Lessons from a minibinder for phosphatidylethanolamine-binding protein 1

A phenylalanine on a surface strand is the landmark of this site, with a second phenylalanine on a nearby loop and charged side chains around them. The target is an ecdysozoan protein, or possibly one domain of it, identified as phosphatidylethanolamine-binding protein 1 by orthology to the human protein. The structures and binding effects described here were all computed, and none was measured.

Target sequence: MIEEIFLSNHVSPDICNAPNDIVKVVYEECFVDLGKELTPTQVKNKPNVFFECDDSTYYTLVLTDPDAPSRKEPILGECKHWLVMNIPGNNVEKGETIAEYIGSGPPKGTGLHRYIFLVYKQKQKIDTTNETKASNRSRDDRLKWNVKEFSKKYDLDGPLYGNFYQAQYDDYVPILHAQLGSGPQKTN

Starting design, 87 residues: QLAEENEDYARKVLLEILKSKKFNKNFSESQLKTLAKLFDRFGLFKKINEDDLDKEQQKLFKKLKKTAKKEKKKEKKKKKKKDDDDD

Modelled complex:
């Protein structure tokens, strides 16, 4: 069932192999449900994430948007919205955050974007020294990403679990865009 | 109707988390508080017969019930202080 949904929504094989089961993603007022639409307002804050795990194993959690700036012309995709590595079991809070969570910011008039949660199993704890960190106050180091190449780089297993929502512009988006311009920027 | 479908999905997800034999360990405090709040919100503490759960599921269920009671007690203390009436 999840495989069919990932294939029919063109998440697989392009972005990732089809996962075996869902990751359960719980926002304050809503739940992620295999491609159903949520609003940027609903997903503005970091969710709680639940998945089955081996307590002695490390996991990587990804939230990626391949549809930047639009699904029709995704020339800036993928945009990484959240990346947490070295998660001990399912305790995401104790993992190492590489890209701080940002909610959905689909530009006005660009239609629905897919926001894809993926959970990979690590073979071992990963040395993340060479990974560039992404702040939730900057757009830097988030765009033109490729989760498939990332997963190969670290020999990740999976994704074991996946889920996604779609979102289009709402009145929260300008607030997020201002937040992303409020911190240090790499451009000179 | 959309709210009703969302409630049914929410209960399904929460039950799957409780009943999964692979989920039974090491939830963070944030995860436990969230689950406890949602179990209370969607009436699962009343709807679930504890005797239908295995030992690991019962352990989590009891932990969630205790967490929910603790969080409600904190909310009552905050409200009582805020509404501080001299009688």
């Amino acid at each position: 069932m999840i495989e069919e949904i990932f294939l029919s929504n063109h998440v697989s094989p392009d972005i990732c192999n089809a996962p075996n089961d869902i990751v359960k993603v719980v926002y304050e007022e809503c739940f992620v449900d295999l491609g159903k639409e949520l609003t940027p307002t609903q997903v503005k804050n970091k969710p709680n994430v639940f998945f089955e795990c081996d307590d002695s194993t490390y996991y990587t959690l990804v939230l990626t948007d391949p549809d930047a700036p639009s699904r029709k012309e995704p020339i800036l995709g993928e945009c990484k919205h959240w990346l947490v590595m070295n998660i001990p079991g399912n305790n995401v809070e104790k993992g190492e955050t590489i890209a701080e969570y940002i909610g959905s910011g689909p530009p006005k008039g660009t239609g629905l974007h897919r926001y894809i949660f993926l959970v990979y199993k690590q073979k071992q704890k990963i040395d993340t020294t060479n990974e560039t960190k992404a702040s939730n106050r900057s757009r830097d180091d988030r765009l033109k990403w490729n989760v498939k190449e990332f997963s190969k780089k670290y020999d990740l297993d999976g994704p074991l679990y996946g889920n996604f929502y779609q979102a289009q512009y709402d009145d929260y988006v300008p607030i997020l865009h201002a937040q992303l311009g409020s911190g240090p920027q790499k451009t000179n | 109707q959309l709210a009703e479908e969302n409630e049914d999905y929410a209960r399904k997800v929460l039950l799957e988390i409780l009943k999964s034999k692979k989920f039974n360990k090491n939830f963070s405090e944030s995860q436990l508080k969230t689950l406890a709040k949602l179990f209370d919100r969607f009436g699962l503490f009343k709807k679930i017969n504890e005797d239908d759960l295995d030992k690991e599921q019962q352990k989590l269920f009891k932990k969630l019930k205790k967490t929910a009671k603790k969080e409600k007690k904190k909310e009552k203390k905050k409200k009582k202080k805020k509404d501080d009436d001299d009688d």

The starting binder met the target with its first two helices and the loop between them. Its A10 and V13 lay against target F31, while its I17, F23, F27 and L35 gathered around target F50. Every variant was made from the best design so far and compared with it, and all mutations were in the binder.

1. L35->R made a far poorer predicted binder. On the second helix, L35 had packed against target F50, and with arginine there the complex could not be modelled reliably. A long, charged side chain probably suited this hydrophobic patch badly, since burying a charge costs it favorable contact with water. The mutation was dropped.

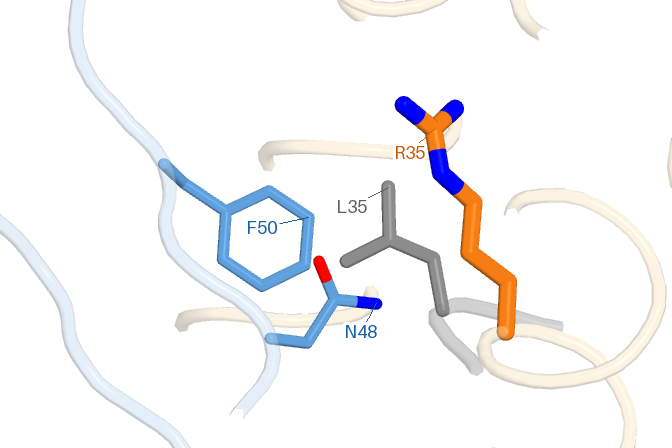
L35->R near target N48 and F50; in the close-ups, old side chains are gray, new ones orange and target residues blue. Each close-up shows one of several predicted models, with close polar atoms joined by dashes; the description keeps to bonds found in a majority of the models.

2. Y9->K left computed binding about the same. This first-helix tyrosine had rested on target F31 and D33 and hydrogen-bonded to the backbone of V32. Lysine replaced those contacts with a salt bridge to target D33, but also came near the like charge of K36. The gains and losses may have cancelled, and tyrosine stayed.

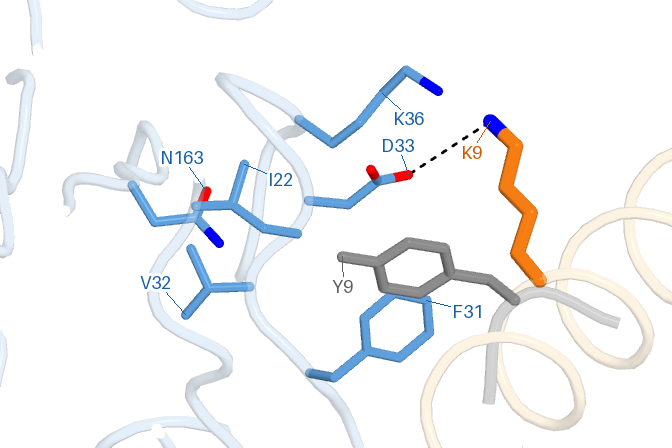
Y9->K among target F31, V32, D33 and K36.

3. With I17->V/F42->I, predicted affinity decreased. I17, on the first helix, had packed against target K24 and F50, while F42, on the second, only grazed target F31. The variant had no dependable pose. Both side chains became smaller, which could have loosened the packing, but neither mutation can be blamed individually. Both were discarded.

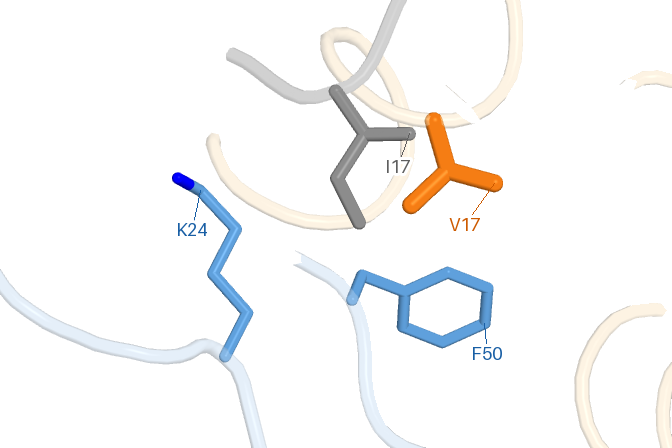
I17->V beside target K24 and F50.

4. Computed binding went down sharply with I17->Q/F23->Y, and the pair was rejected. From the connecting loop, F23 had contacted target K24, F50, F51 and E52, sharing the first two with binder I17. Where the variant would sit was uncertain. An amide and a hydroxyl added to this largely nonpolar cluster may have lacked hydrogen-bond partners.

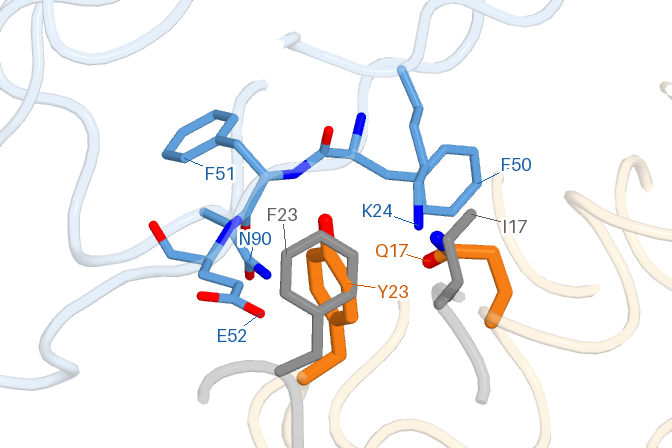
I17->Q/F23->Y with target K24, F50, F51, E52 and N90.

5. A10->W/L35->P was predicted to diminish binding greatly and was not kept. A10 had fitted against target F31 and L35 against target F50, but no convincing arrangement emerged for the variant. Tryptophan may have been too large for the alanine's space, and proline, which lacks a backbone NH, tends to disrupt helices. Either could have been enough.

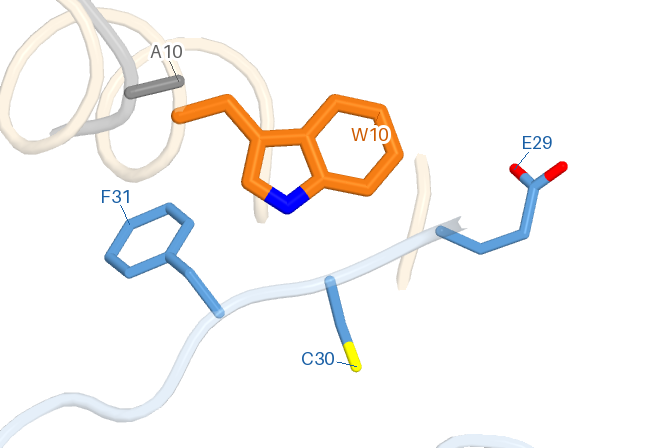
A10->W next to target E29, C30 and F31.

6. E16->K/I17->M gave a much poorer predicted binder, again without a trustworthy pose. On the first helix, E16 had packed on target K24 and formed a salt bridge with it. Reversing that charge presumably turned attraction into repulsion, while flexible methionine may have covered target F50 less well than branched isoleucine. Neither mutation was retained.

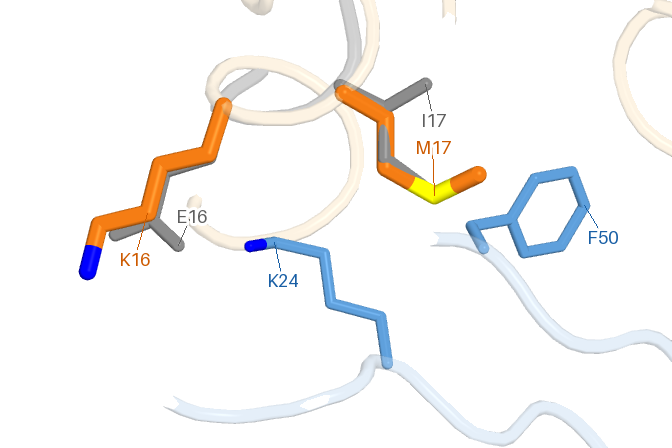
E16->K/I17->M, laid onto the earlier design's pose, with target K24 and F50.

7. E16->D/I17->W was expected to hurt binding, so the starting design remained the best so far. No reliable placement showed what became of the contacts with target K24 and F50. Aspartate kept the negative charge with a shorter reach, and tryptophan may have crowded the isoleucine's space. Four different replacements of I17 had now fared badly, though always alongside a second mutation.

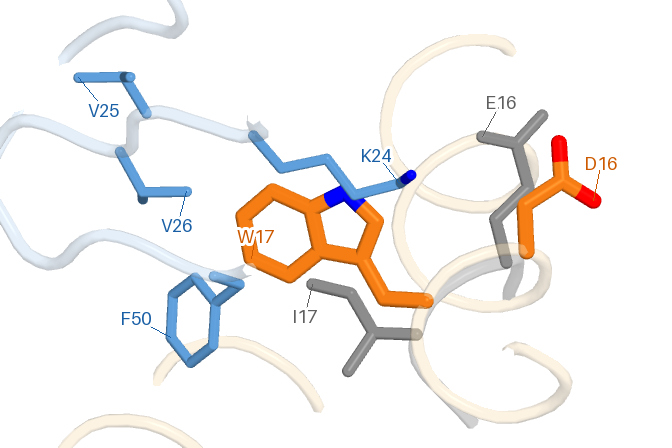
E16->D/I17->W, laid onto the earlier design's pose, with target K24, V25, V26 and F50.

8. A3->L made no appreciable difference to predicted affinity. Near the start of the first helix, neither alanine nor leucine contacted the target consistently, so the added hydrophobic surface apparently had nothing to rest on. Alanine was kept.

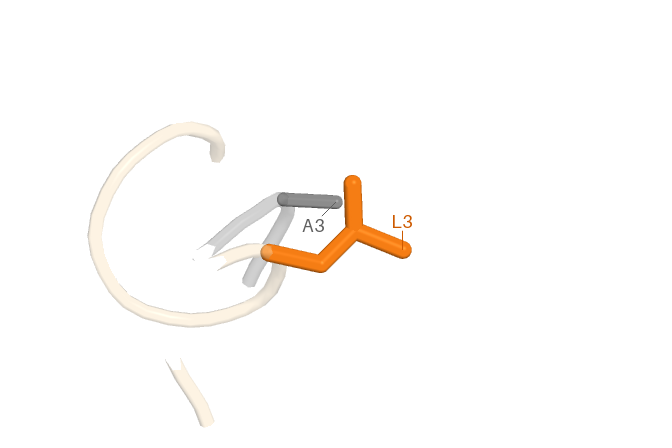
A3->L, with no target residue close enough to draw.

9. Computed binding went up with L2->Y/I48->V. L2, on the first helix, had made no lasting contact, whereas tyrosine packed on target C30 and F31 and hydrogen-bonded to the F31 backbone. Binder position 48, in a loop, had no stable contact before or after. The tyrosine's ring and hydroxyl offered the likelier explanation, although it was never tested alone. Both mutations entered the best design so far.

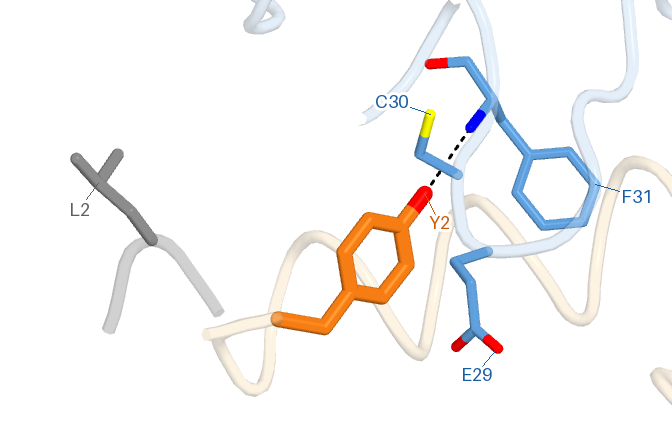
L2->Y with target E29, C30 and F31, the old binder laid onto the new pose.

10. Predicted affinity fell with N24->K/S28->K, both in the connecting loop. Binder N24 had brushed target D55 and N90, and its replacement made no persistent contact. S28 had hydrogen-bonded to target E93, whereas lysine only packed against it and approached the positive target K94. Binder S30 and Q31 also lost hydrogen bonds to target N48, and Q31 came off F50. The lysines may have unsettled the start of the second helix, and they were dropped.

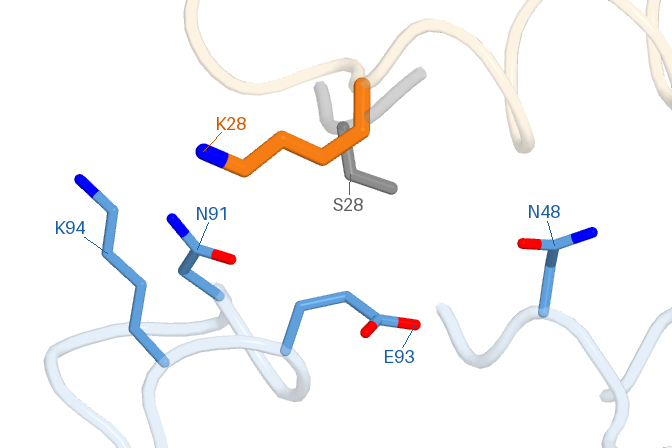
S28->K near target N48, N91, E93 and K94.

11. N6->R/Y9->K was a poorer predicted binder and was set aside. On the first helix, N6 had lightly touched target K36, and arginine found no regular partner. K9 again traded the tyrosine's contacts for a salt bridge to target D33, close to K36. Since Y9->K alone had been neutral in the starting design, the cost may have come from the arginine, from two added positive charges near target K36, or from the changed background.

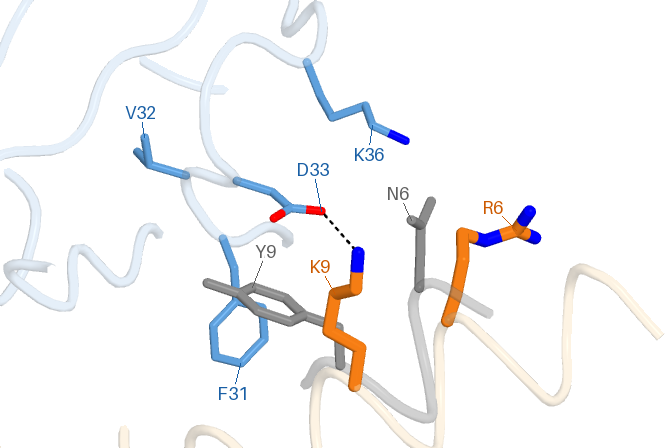
N6->R/Y9->K with target F31, V32, D33 and K36.

12. Y9->L/S20->K was predicted to diminish binding. Leucine still packed on target D33 but lost F31 and the hydrogen bond to the V32 backbone, without the salt bridge that lysine had offered at position 9. In the binder's loop, K20 replaced serine's hydrogen bond to target E52 with packing and a salt bridge. That new charge pair evidently did not rescue the variant, which was discarded.

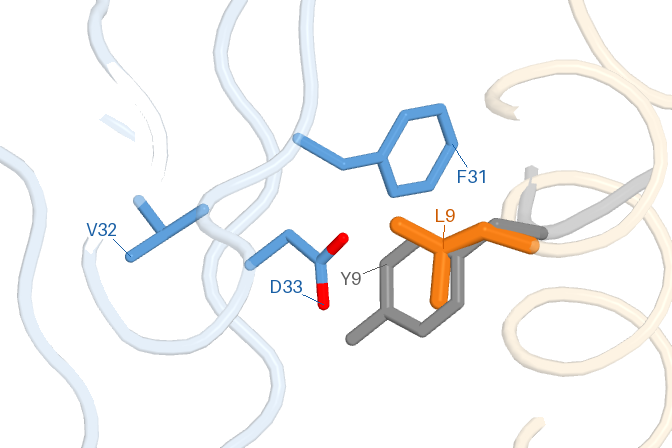
Y9->L beside target F31, V32 and D33.

13. L38->Q was predicted to boost binding. On the second helix, leucine had packed only on target F31. Glutamine kept that contact, added target V26 and hydrogen-bonded to the backbone of E28. Elsewhere, binder F23 gained contact with target K24, T34 with V26 and N24 with D55, while S28 lost its hydrogen bond to E93. An amide seemed to suit this spot, where hydrophobic side chains adjoin accessible backbone. The mutation was carried forward.

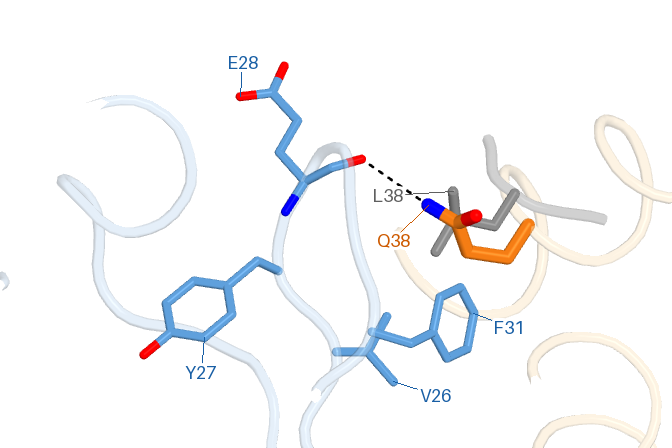
L38->Q with target V26, Y27, E28 and F31.

14. Computed binding was essentially unchanged by D52->K. This binder loop position had no sustained contact with the target in either form, which probably explains why even a charge reversal mattered so little. Aspartate stayed.

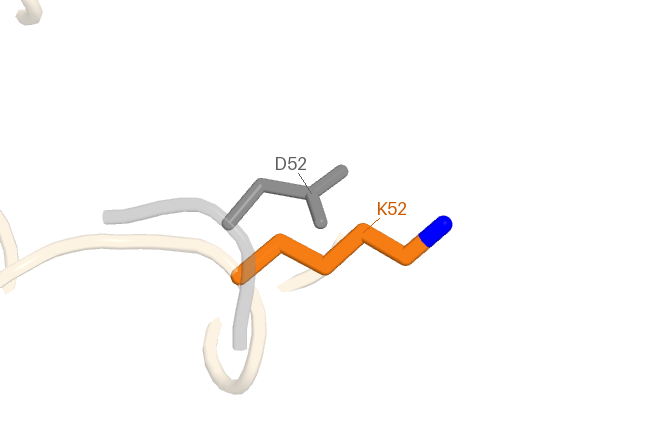
D52->K, with no target residue within drawing range.

15. F27->I/Q38->N was about as good a predicted binder as the best design so far, and was not adopted. In the loop, isoleucine lost the phenylalanine's contact with target F50. The shorter amide of N38 kept target F31 but reached neither V26 nor the E28 backbone. Binder F23 also shifted from target K24, F51 and E52 toward N90. These losses do not explain the level result, and they caution against treating the Q38 hydrogen bond as essential.

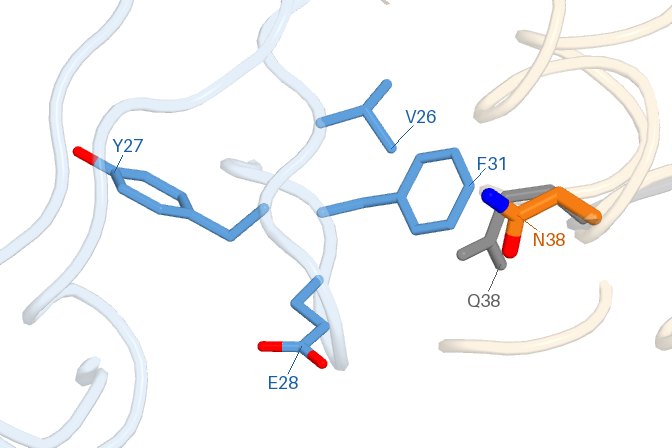
Q38->N with target V26, Y27, E28 and F31.

16. Predicted affinity increased with F23->I/F27->L. I23 kept the ring's contacts with target K24, F50, F51 and E52 and added a hydrogen bond through its backbone to N90, while L27 still packed on target F50. Binder K22 gained a backbone-to-backbone hydrogen bond with target C53, K25 packed on D55, and E5 formed a salt bridge with K36, although binder N24 lost its bond to D55. The smaller hydrophobic side chains may together have let the loop settle closer. Both were carried forward.

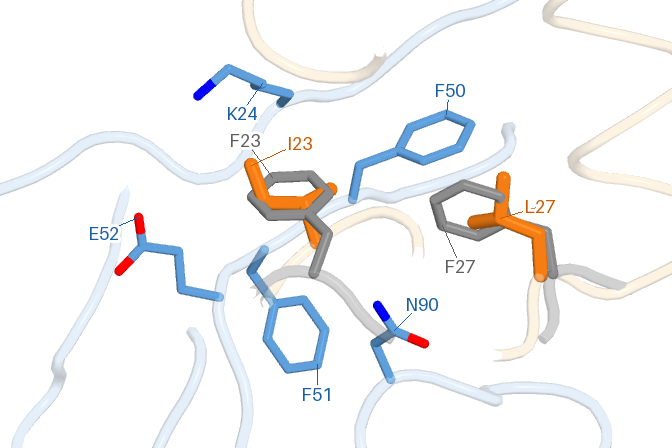
F23->I/F27->L with target K24, F50, F51, E52 and N90.

17. Q1->S/K80->A had no clear effect on computed binding. Position 1 lay at the binder's N-terminus and position 80 on its third helix, and neither engaged the target steadily before or after. The pair was not kept.

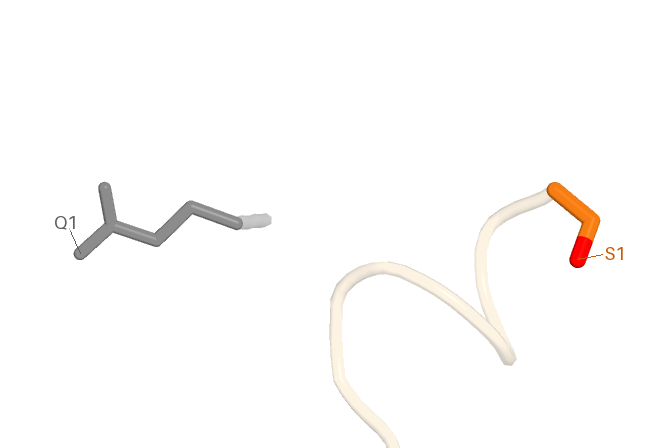
Q1->S, with the old binder laid onto the new pose and no target residue near enough to draw.

18. With N24->T, predicted affinity held roughly level. Neither side chain at this binder loop position made a consistent contact. Binder S20 gained a hydrogen bond to target E52, while E5 lost its salt bridge to K36 and I23 its packing on K24. These indirect shifts may have balanced, and asparagine remained.

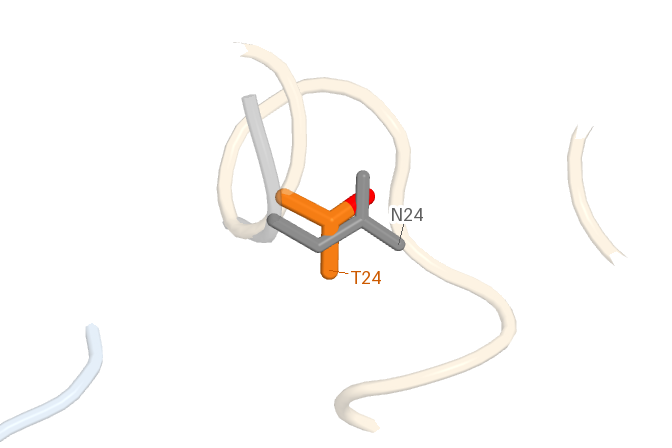
N24->T, with no target residue close enough to show.

The best design overall was variant 16, which carried L2->Y/F23->I/F27->L/L38->Q/I48->V. It was a far better predicted binder than the start, and its interface was modelled with confidence.

Final sequence: QYAEENEDYARKVLLEILKSKKINKNLSESQLKTLAKQFDRFGLFKKVNEDDLDKEQQKLFKKLKKTAKKEKKKEKKKKKKKDDDDD

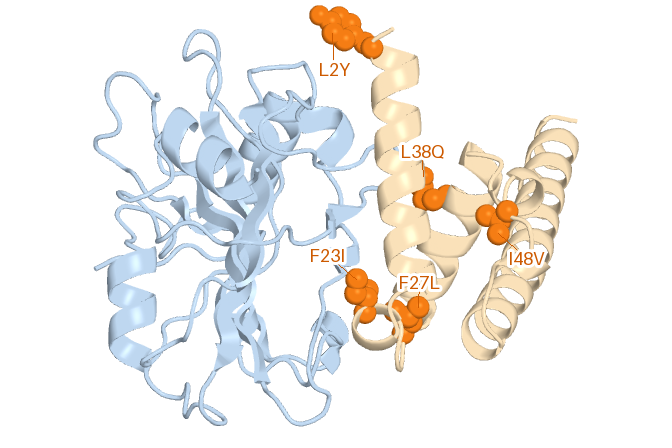
The final complex, with the target pale blue, the binder pale orange and side chains that differ from the start as orange spheres.

For this target, the predictions favored nonpolar cover for both phenylalanines. Around target F50, that meant aliphatic side chains at binder I17, I23, L27 and L35. Around target F31, it meant small A10 together with V13, L14, F42 and the ring of Y9, although lysine alone was tolerated at position 9. Y2 arrived with a predicted gain but was not among the final contacts, so its role remained uncertain.

At the edges, the predictions favored matched polar partners: acidic binder E16 and E5 for target K24 and K36, basic binder K25 for target D55, and binder S30, Q31 and T34 around target N48. Glutamine was preferred to leucine at binder position 38, and it joined Y9, K22, Q31 and R41 in hydrogen-bonding to the target's backbone.

The clearest thing to avoid was arginine at binder position 35. Paired mutations also argued, less directly, against replacing I17, putting bulk at position 10 or proline at 35, and adding positive charge near target K24, K36 or K94. Variants that changed only positions away from the interface were not predicted to help.